# Minibinder variants against KdpE

The target is the bacterial transcriptional regulatory protein KdpE.

Target sequence: MSDTPRIRILIVDDEPQIVRALRINLKVRGYDVATAASGSEALRVAADFHPEIVLLDLGLPDFDGIDVIGGLRGWTDIPIVVLSARTDSADTVEALDAGADDFVTKPFEMDALLARLRAALRRGPRAVEEAVVQTDSFSVDLSTKTVTRDGKTVHLTRTEWGVLELLARNRGKLVSQKEILQTVWGPKHERETHYLRIYLGQLRQKLEDDPSQPRHLLTETGMGYRLV

Starting binder sequence: MREAVRQVIEVNREFRGRLSERAYNDVMEALERAYENAPEGLSPEEVKMRVNKIFNYLPFLMDDVDENVVVDLLKAQFRQVERWVRENQ

The predicted pose of the binder on its target:
Amino acid sequence: MSDTPRIRILIVDDEPQIVRALRINLKVRGYDVATAASGSEALRVAADFHPEIVLLDLGLPDFDGIDVIGGLRGWTDIPIVVLSARTDSADTVEALDAGADDFVTKPFEMDALLARLRAALRRGPRAVEEAVVQTDSFSVDLSTKTVTRDGKTVHLTRTEWGVLELLARNRGKLVSQKEILQTVWGPKHERETHYLRIYLGQLRQKLEDDPSQPRHLLTETGMGYRLV
Amino acid sequence: MREAVRQVIEVNREFRGRLSERAYNDVMEALERAYENAPEGLSPEEVKMRVNKIFNYLPFLMDDVDENVVVDLLKAQFRQVERWVRENQ
Repeated sequence: MSDTPRIRILIVDDEPQIVRALRINLKVRGYDVATAASGSEALRVAADFHPEIVLLDLGLPDFDGIDVIGGLRGWTDIPIVVLSARTDSADTVEALDAGADDFVTKPFEMDALLARLRAALRRGPRAVEEAVVQTDSFSVDLSTKTVTRDGKTVHLTRTEWGVLELLARNRGKLVSQKEILQTVWGPKHERETHYLRIYLGQLRQKLEDDPSQPRHLLTETGMGYRLV
Repeated sequence: MREAVRQVIEVNREFRGRLSERAYNDVMEALERAYENAPEGLSPEEVKMRVNKIFNYLPFLMDDVDENVVVDLLKAQFRQVERWVRENQ
């Protein structure tokens, strides 16, 4: 008889047939599932259920889903995966900048969503094996999720951190545009290289001595990016 | 793939008395089409991936069935596919 606790997932969506399908698919895979049909319910359920990950629809009847993200981020760093019918790049950036860890457009393939949930859970609090990635100019502390430059903490948005973290965990190795986009933004965004250019530019402004001649956050033209 | 789907069809038949007549017929029709159109030459892992995709969408065909019954059915079907994969590696 197993006492191993199941991973707790909160689904926030007001479409009952989608919620039912998601709940069934997650229960079959051994997850513990709670649901909320509104933003206010989501915040109450999150406080009582203590989810380890949230699937959040932005189109809620009472709150903008962006505001729900903000509310959760006031007290928790658990992964938040956004589900949205809108594919506009501005909406994607807004959700990720508000603190979402990933964005998935509807309609979605269930296997792809489930894979992204597993990926998001792996990127939660991590065991510290290679906690600090040091360059000549800045230091990335993977355990505290902080970046320092010249001894001072550099503020990064959650999405900026997501990109930097992936590159830092793969220091010295090429990380393809597709892999970065899939990991940080999701499989449906694998062709949206302009997101990546924007965030790499922002990272360079914050971390490089000369953003126009980067020494550490390097572009491998036509292939992807590398942290050295 | 055809044999894996045939075994999945048999699992569904074992659940007939626990499903509505409409849900049983709709699920059976979906599985029978997958059987008829099954490609040849797939590895056991490729078969598992394709058959499991069918399972992801079956809850939409069973919207009039108690959720716990749907979960029980899908667990049984996933176990059947895992068994087939073990036997065919």

All structures and binding outcomes here are predictions, with no affinity measurements behind them.

## p.Phe60Leu and p.Glu67Asp

The first mutant combines p.Phe60Leu in binder helix 3 with p.Glu67Asp in helix 4, and the modelled interaction gets weaker. In the starting design, Phe60 rests against target Gln17, Ile18 and Ala21, while Glu67 lies against target Arg23 and Ile24 and forms salt bridges with Arg23 and Lys27.

The mutant cannot be placed reliably on the target. Leucine offers less surface than an aromatic ring, and aspartate keeps the charge with a shorter reach, so either edit could be responsible. The starting design remains the baseline, the best design so far.

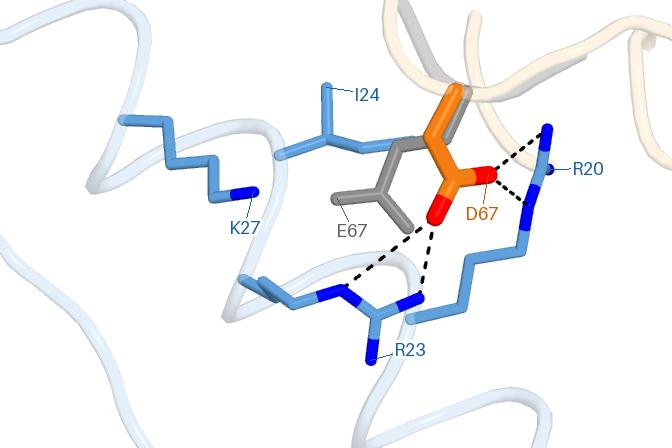
Binder p.Glu67Asp with target Arg20, Arg23, Ile24 and Lys27, showing the old side chain in gray, the new one in orange and target residues in blue. Here and below, any dashes link polar atoms that lie close in one sampled model; the description keeps to bonds found in a majority of the models.

## p.Asp63Glu and p.Phe78Met

With p.Asp63Glu in the binder loop and p.Phe78Met in helix 4, the modelled interaction is essentially unchanged. Asp63 only grazes target Gln17 and Arg20, whereas the longer glutamate lies against Gln17 and hydrogen-bonds to it. Methionine preserves the contact that Phe78 makes with target Val28. The added bond brings no evident net benefit in this pairing, and neither edit is kept.

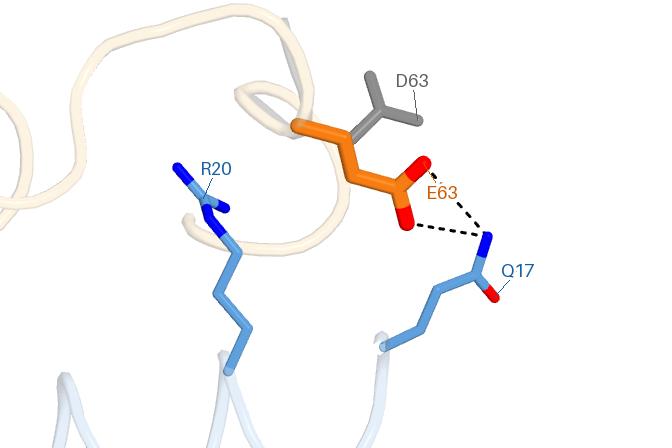
Binder p.Asp63Glu with target Gln17 and Arg20.

## p.Asn56Met

The helix 3 edit p.Asn56Met makes the modelled interaction stronger. Asn56 hydrogen-bonds to target Arg29 and Asp111 and touches Met110. Methionine gives up those bonds and settles against target Met110, Asp111 and Leu114, while the backbone hydrogen bond to target Asn25 persists. Binder Tyr57 also gains packing against target Met110.

A flexible, nonpolar side chain probably suits this partly hydrophobic patch better than a short amide, whose hydrogen bonds must compete with water. This mutant becomes the baseline.

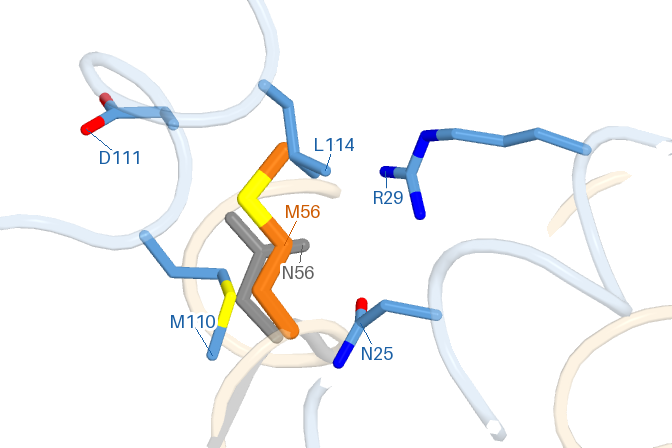
Binder p.Asn56Met with target Asn25, Arg29, Met110, Asp111 and Leu114.

## p.Leu74Trp

The mutant carrying p.Leu74Trp in helix 4 is far inferior by the score. Leu74 makes a nonpolar contact with target Val28, and no dependable bound arrangement emerges with tryptophan. The rigid indole ring may be too large for the space between the helices. Leucine stays.

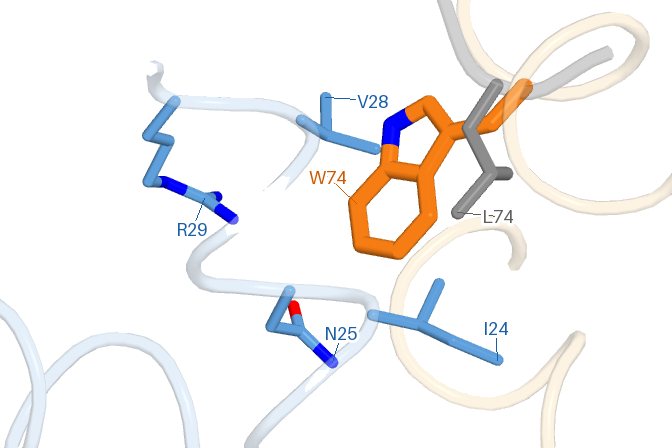
Binder p.Leu74Trp with target Ile24, Asn25, Val28 and Arg29.

## p.Met56Phe and p.Glu67Ala

When p.Met56Phe accompanies p.Glu67Ala, the modelled interaction gets much weaker. In the baseline, Met56 fits against target Met110, Asp111 and Leu114, and Glu67 pairs with target Arg23 and Lys27. The mutant's placement is too uncertain to assign contacts. Phenylalanine may fit poorly where methionine can bend, and alanine cannot form salt bridges, but the effects cannot be separated. Both edits are dropped.

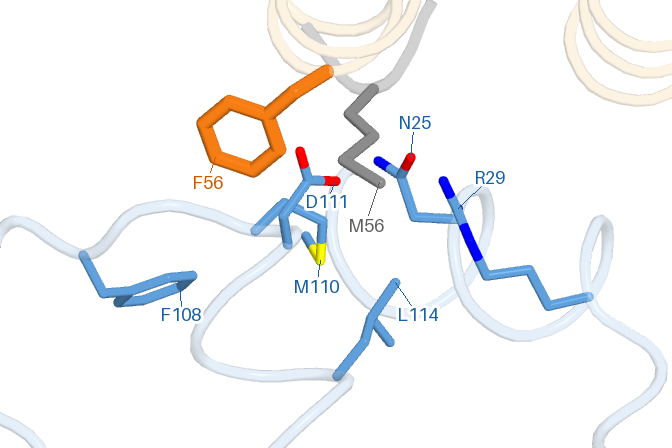
Binder p.Met56Phe with target Asn25, Arg29, Phe108, Met110, Asp111 and Leu114.

## p.Asp63Glu

Made alone on the Met56 baseline, p.Asp63Glu is about equal by the score. Glutamate turns glancing contacts with target Gln17 and Arg20 into closer contact with Gln17, this time without a hydrogen bond. Extra reach from this loop position seems to matter little, and the baseline stands.

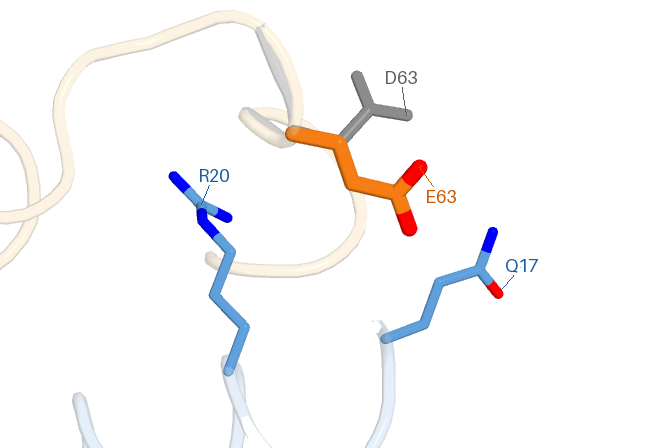
Binder p.Asp63Glu with target Gln17 and Arg20, with the old binder superimposed on the new pose.

## p.Phe60Ala

The edit p.Phe60Ala greatly weakens the modelled interaction. The baseline's Phe60 ring covers target Ala21, whereas the alanine mutant has no well-defined position on the target. A methyl group presumably cannot fill the space over such a small target residue. Because the edit comes alone, it points directly to the value of a larger side chain here, and Phe60 is retained.

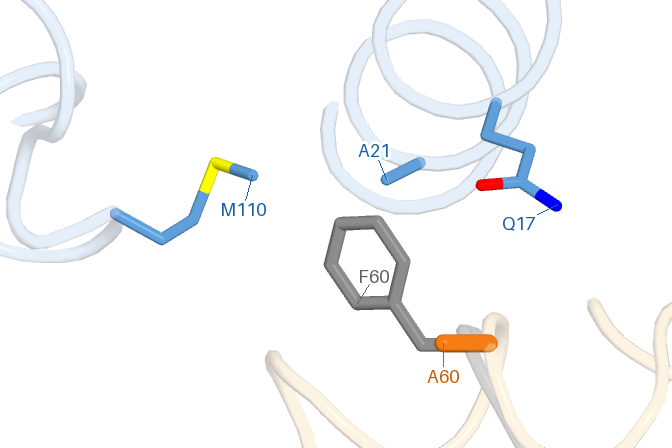
Binder p.Phe60Ala with target Gln17, Ala21 and Met110.

## p.Val70Leu

With p.Val70Leu in helix 4, the design is far inferior by the score. Valine and leucine each touch target Ile24, but the mutant loses contacts elsewhere: binder Met56 no longer reaches target Leu114, and the backbone of binder Pro59 loses its hydrogen bond to target Arg20. The longer side chain may shift how the binder sits, which would make even this conservative edit costly. Valine stays.

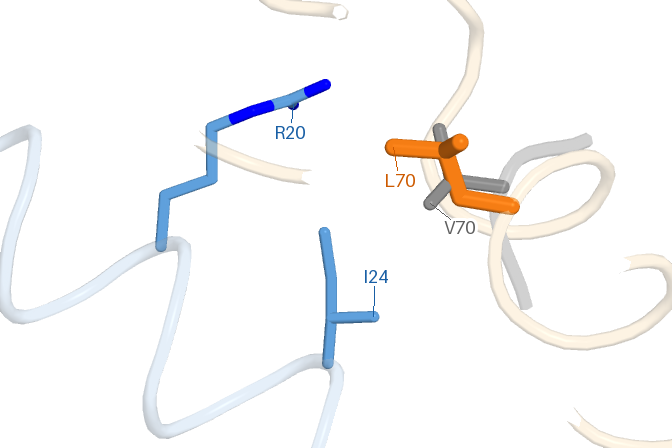
Binder p.Val70Leu with target Arg20 and Ile24.

## p.Tyr57Glu and p.Asp63Pro

Together, p.Tyr57Glu in helix 3 and p.Asp63Pro in the loop strengthen the modelled interaction. Tyr57 hydrogen-bonds to target Glu109 and to the backbone of target Met110, against which it also rests. Glutamate keeps only the bond to the backbone and brings its negative charge near that of Glu109. Pro63 merely brushes target Arg20.

These contacts do not explain the gain. Proline might stiffen the loop in a useful shape, but neither edit is tested alone. Both enter the baseline.

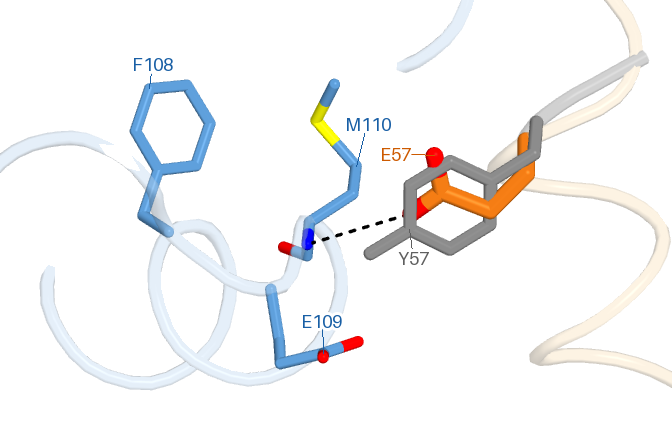
Binder p.Tyr57Glu with target Phe108, Glu109 and Met110.

## p.Glu67Pro and p.Lys75His

The helix 4 pair p.Glu67Pro and p.Lys75His leaves the modelled interaction much weaker. Proline still touches target Ile24 but loses the packing against Arg23 and the salt bridges to Arg23 and Lys27. Histidine keeps lysine's contact with target Val28 and adds a hydrogen bond to its backbone. Lost charge pairing is a plausible cause, although a cost from histidine cannot be excluded. Neither edit is carried forward.

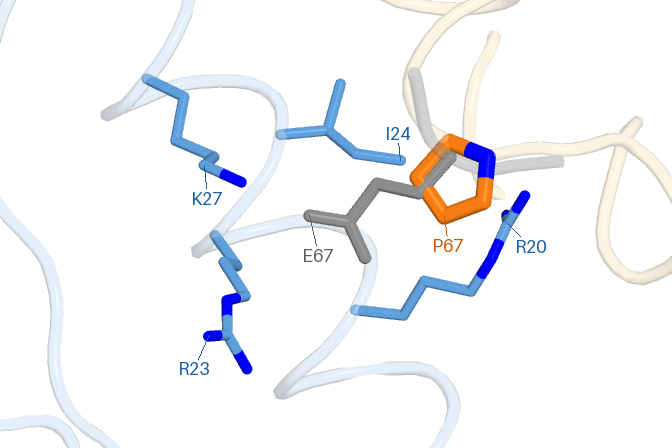
Binder p.Glu67Pro with target Arg20, Arg23, Ile24 and Lys27.

## p.Phe60Tyr and p.Leu74Val

A mutant with p.Phe60Tyr and p.Leu74Val is roughly level with the baseline by the score. In the current baseline Phe60 touches target Ala21 and Met110, and tyrosine keeps only the Ala21 contact. Valine, like leucine, meets target Val28. Retaining a ring at position 60 and an aliphatic side chain at 74 appears acceptable, though opposing effects could cancel. The baseline is unchanged.

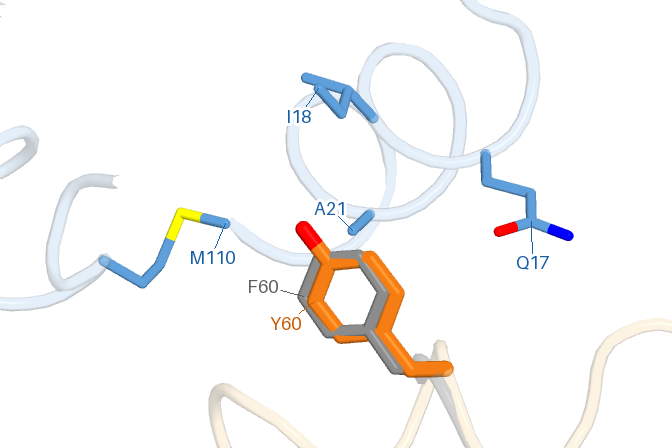
Binder p.Phe60Tyr with target Gln17, Ile18, Ala21 and Met110.

## p.Phe60Tyr and p.Val71Ile

Pairing p.Phe60Tyr with p.Val71Ile in helix 4 gives a design that is superior by the score. Tyr60 again contacts target Ala21 without Met110. Isoleucine preserves valine's contacts with target Ile24 and Val28 and extends to Lys27.

The additional carbon may fill space along the target helix while retaining valine's branched shape. However, p.Val71Ile is never tested alone, so the gain belongs to the pair. This mutant becomes the baseline.

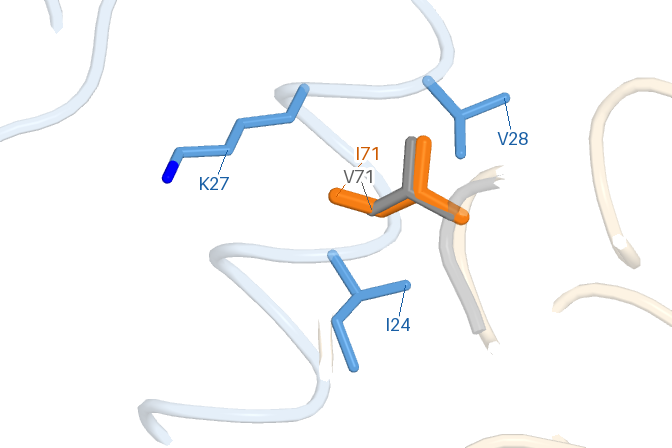
Binder p.Val71Ile with target Ile24, Lys27 and Val28.

## p.Met62Trp

After the loop edit p.Met62Trp, the modelled interaction is much weaker. Position 62 meets the target through a backbone hydrogen bond to Arg20, which survives. Elsewhere, binder Lys53 loses its packing against target Asp111, binder Glu57 its bond to the target Met110 backbone, and binder Pro59 its contact with target Ala21. The bulky ring may disturb the binder's own structure and so alter the interface indirectly. Met62 is retained.

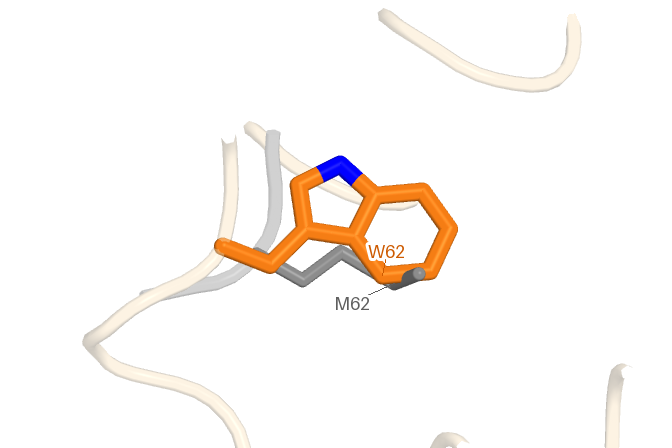
Binder p.Met62Trp, with no target residue near enough to be drawn.

## p.Val65Tyr

The loop mutant p.Val65Tyr is inferior by the score. Its backbone hydrogen bond to target Arg20 persists, and the new ring adds no target contact. Binder Tyr60 gains contact with target Gln17, while binder Glu57 loses its bond to the target Met110 backbone. This exchange suggests an unfavorable repositioning of helix 3, and the edit is dropped.

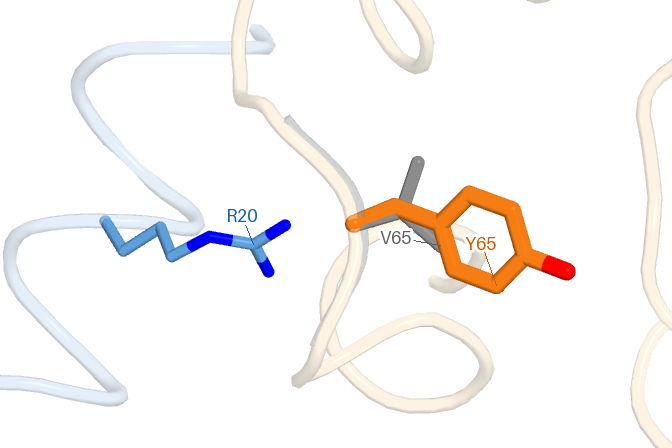
Binder p.Val65Tyr with target Arg20.

## p.Glu57His

Introducing p.Glu57His weakens the modelled interaction. Glutamate hydrogen-bonds to the backbone of target Met110, whereas histidine makes no persistent contact with the target. Since tyrosine also forms this bond, histidine probably falls short in reach or geometry rather than simply in charge. Glu57 stays.

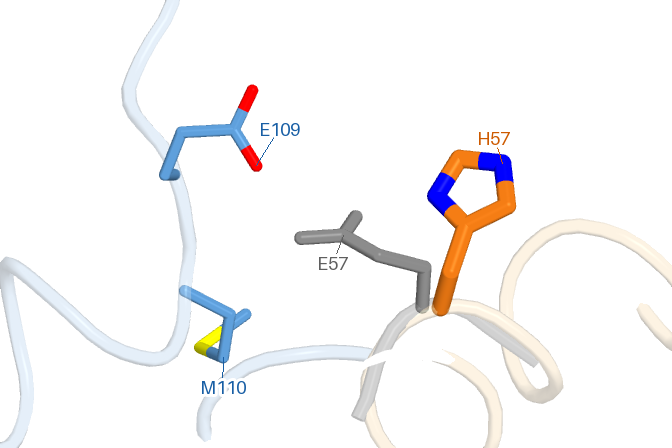
Binder p.Glu57His with target Glu109 and Met110.

## p.Glu57Arg and p.Ile71Phe

The combination of p.Glu57Arg and p.Ile71Phe is far inferior by the score. Arginine loses the bond to the target Met110 backbone and finds no lasting partner, despite the nearby acidic target Glu109. Phenylalanine touches target Lys27 and Val28 but no longer Ile24, and binder Glu67 loses its salt bridge to Lys27. The ring may disrupt the fit around that lysine, but either edit could contribute. Neither is kept.

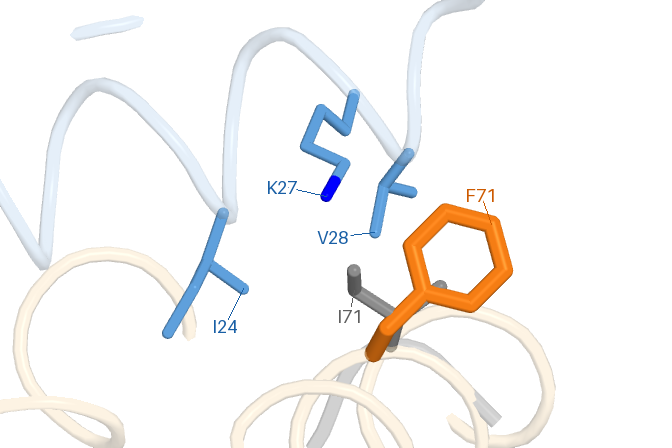
Binder p.Ile71Phe with target Ile24, Lys27 and Val28.

## p.Met62Gln

With p.Met62Gln, the modelled interaction gets much weaker. The backbone at position 62 still bonds to target Arg20, and binder Tyr60 gains contact with target Gln17. However, binder Pro59 loses its backbone bond to Arg20, and binder Glu57 loses its bond to the target Met110 backbone.

As both polar glutamine and bulky tryptophan fare poorly, methionine may support the loop through a combination of size and nonpolar character. The baseline is retained.

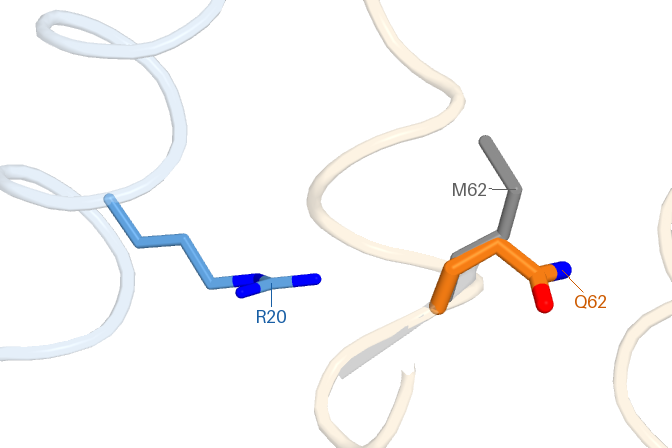
Binder p.Met62Gln with target Arg20.

## The resulting design and what the predictions favor

The best design overall carries p.Asn56Met, p.Tyr57Glu, p.Phe60Tyr, p.Asp63Pro and p.Val71Ile. It is far superior to the starting design by the score, and its interface is predicted with confidence.

Final binder sequence: MREAVRQVIEVNREFRGRLSERAYNDVMEALERAYENAPEGLSPEEVKMRVNKIFMELPYLMPDVDENVVIDLLKAQFRQVERWVRENQ

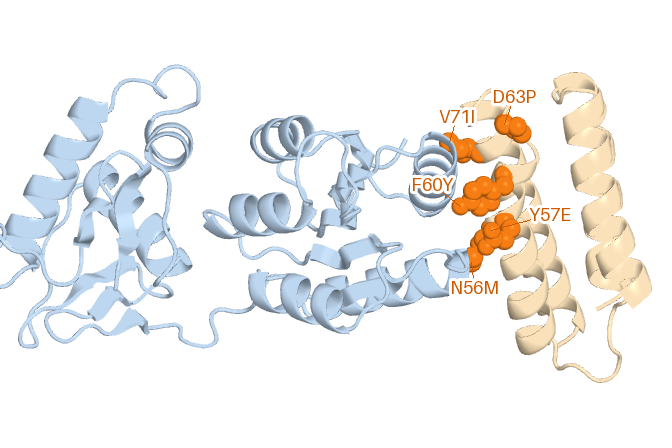
The whole final complex, with the target in pale blue, the binder in pale orange and side chains that differ from the start as orange spheres.

On binder helix 3, the predictions favor a flexible, nonpolar methionine at 56 against target Met110 and Leu114, and an aromatic ring at 60 over target Ala21. Position 57 does best with a side chain that can hydrogen-bond to the target Met110 backbone, as glutamate does. Binder Lys53 contributes a salt bridge to target Glu109, although its importance is untested.

Around the loop, the backbones of binder Pro59, Met62 and Val65 hold target Arg20. The predictions favor keeping Met62 and Val65 even though their contacts run through the backbone. Position 63 is more permissive, accepting aspartate, glutamate or, alongside Glu57, proline.

On helix 4, the favored surface is aliphatic and closely sized to target Ile24 and Val28, with valine at 70, isoleucine at 71 and leucine or possibly valine at 74. Glutamate at 67 complements target Arg23 and Lys27, though the evidence for it comes only from paired edits.

The predictions disfavor added bulk at 65, 70 or 74, alanine at 60, histidine at 57, and tryptophan or glutamine at 62. With less certainty, they also argue against phenylalanine at 56 or 71, arginine at 57, and shortening or removing the acidic side chain at 67.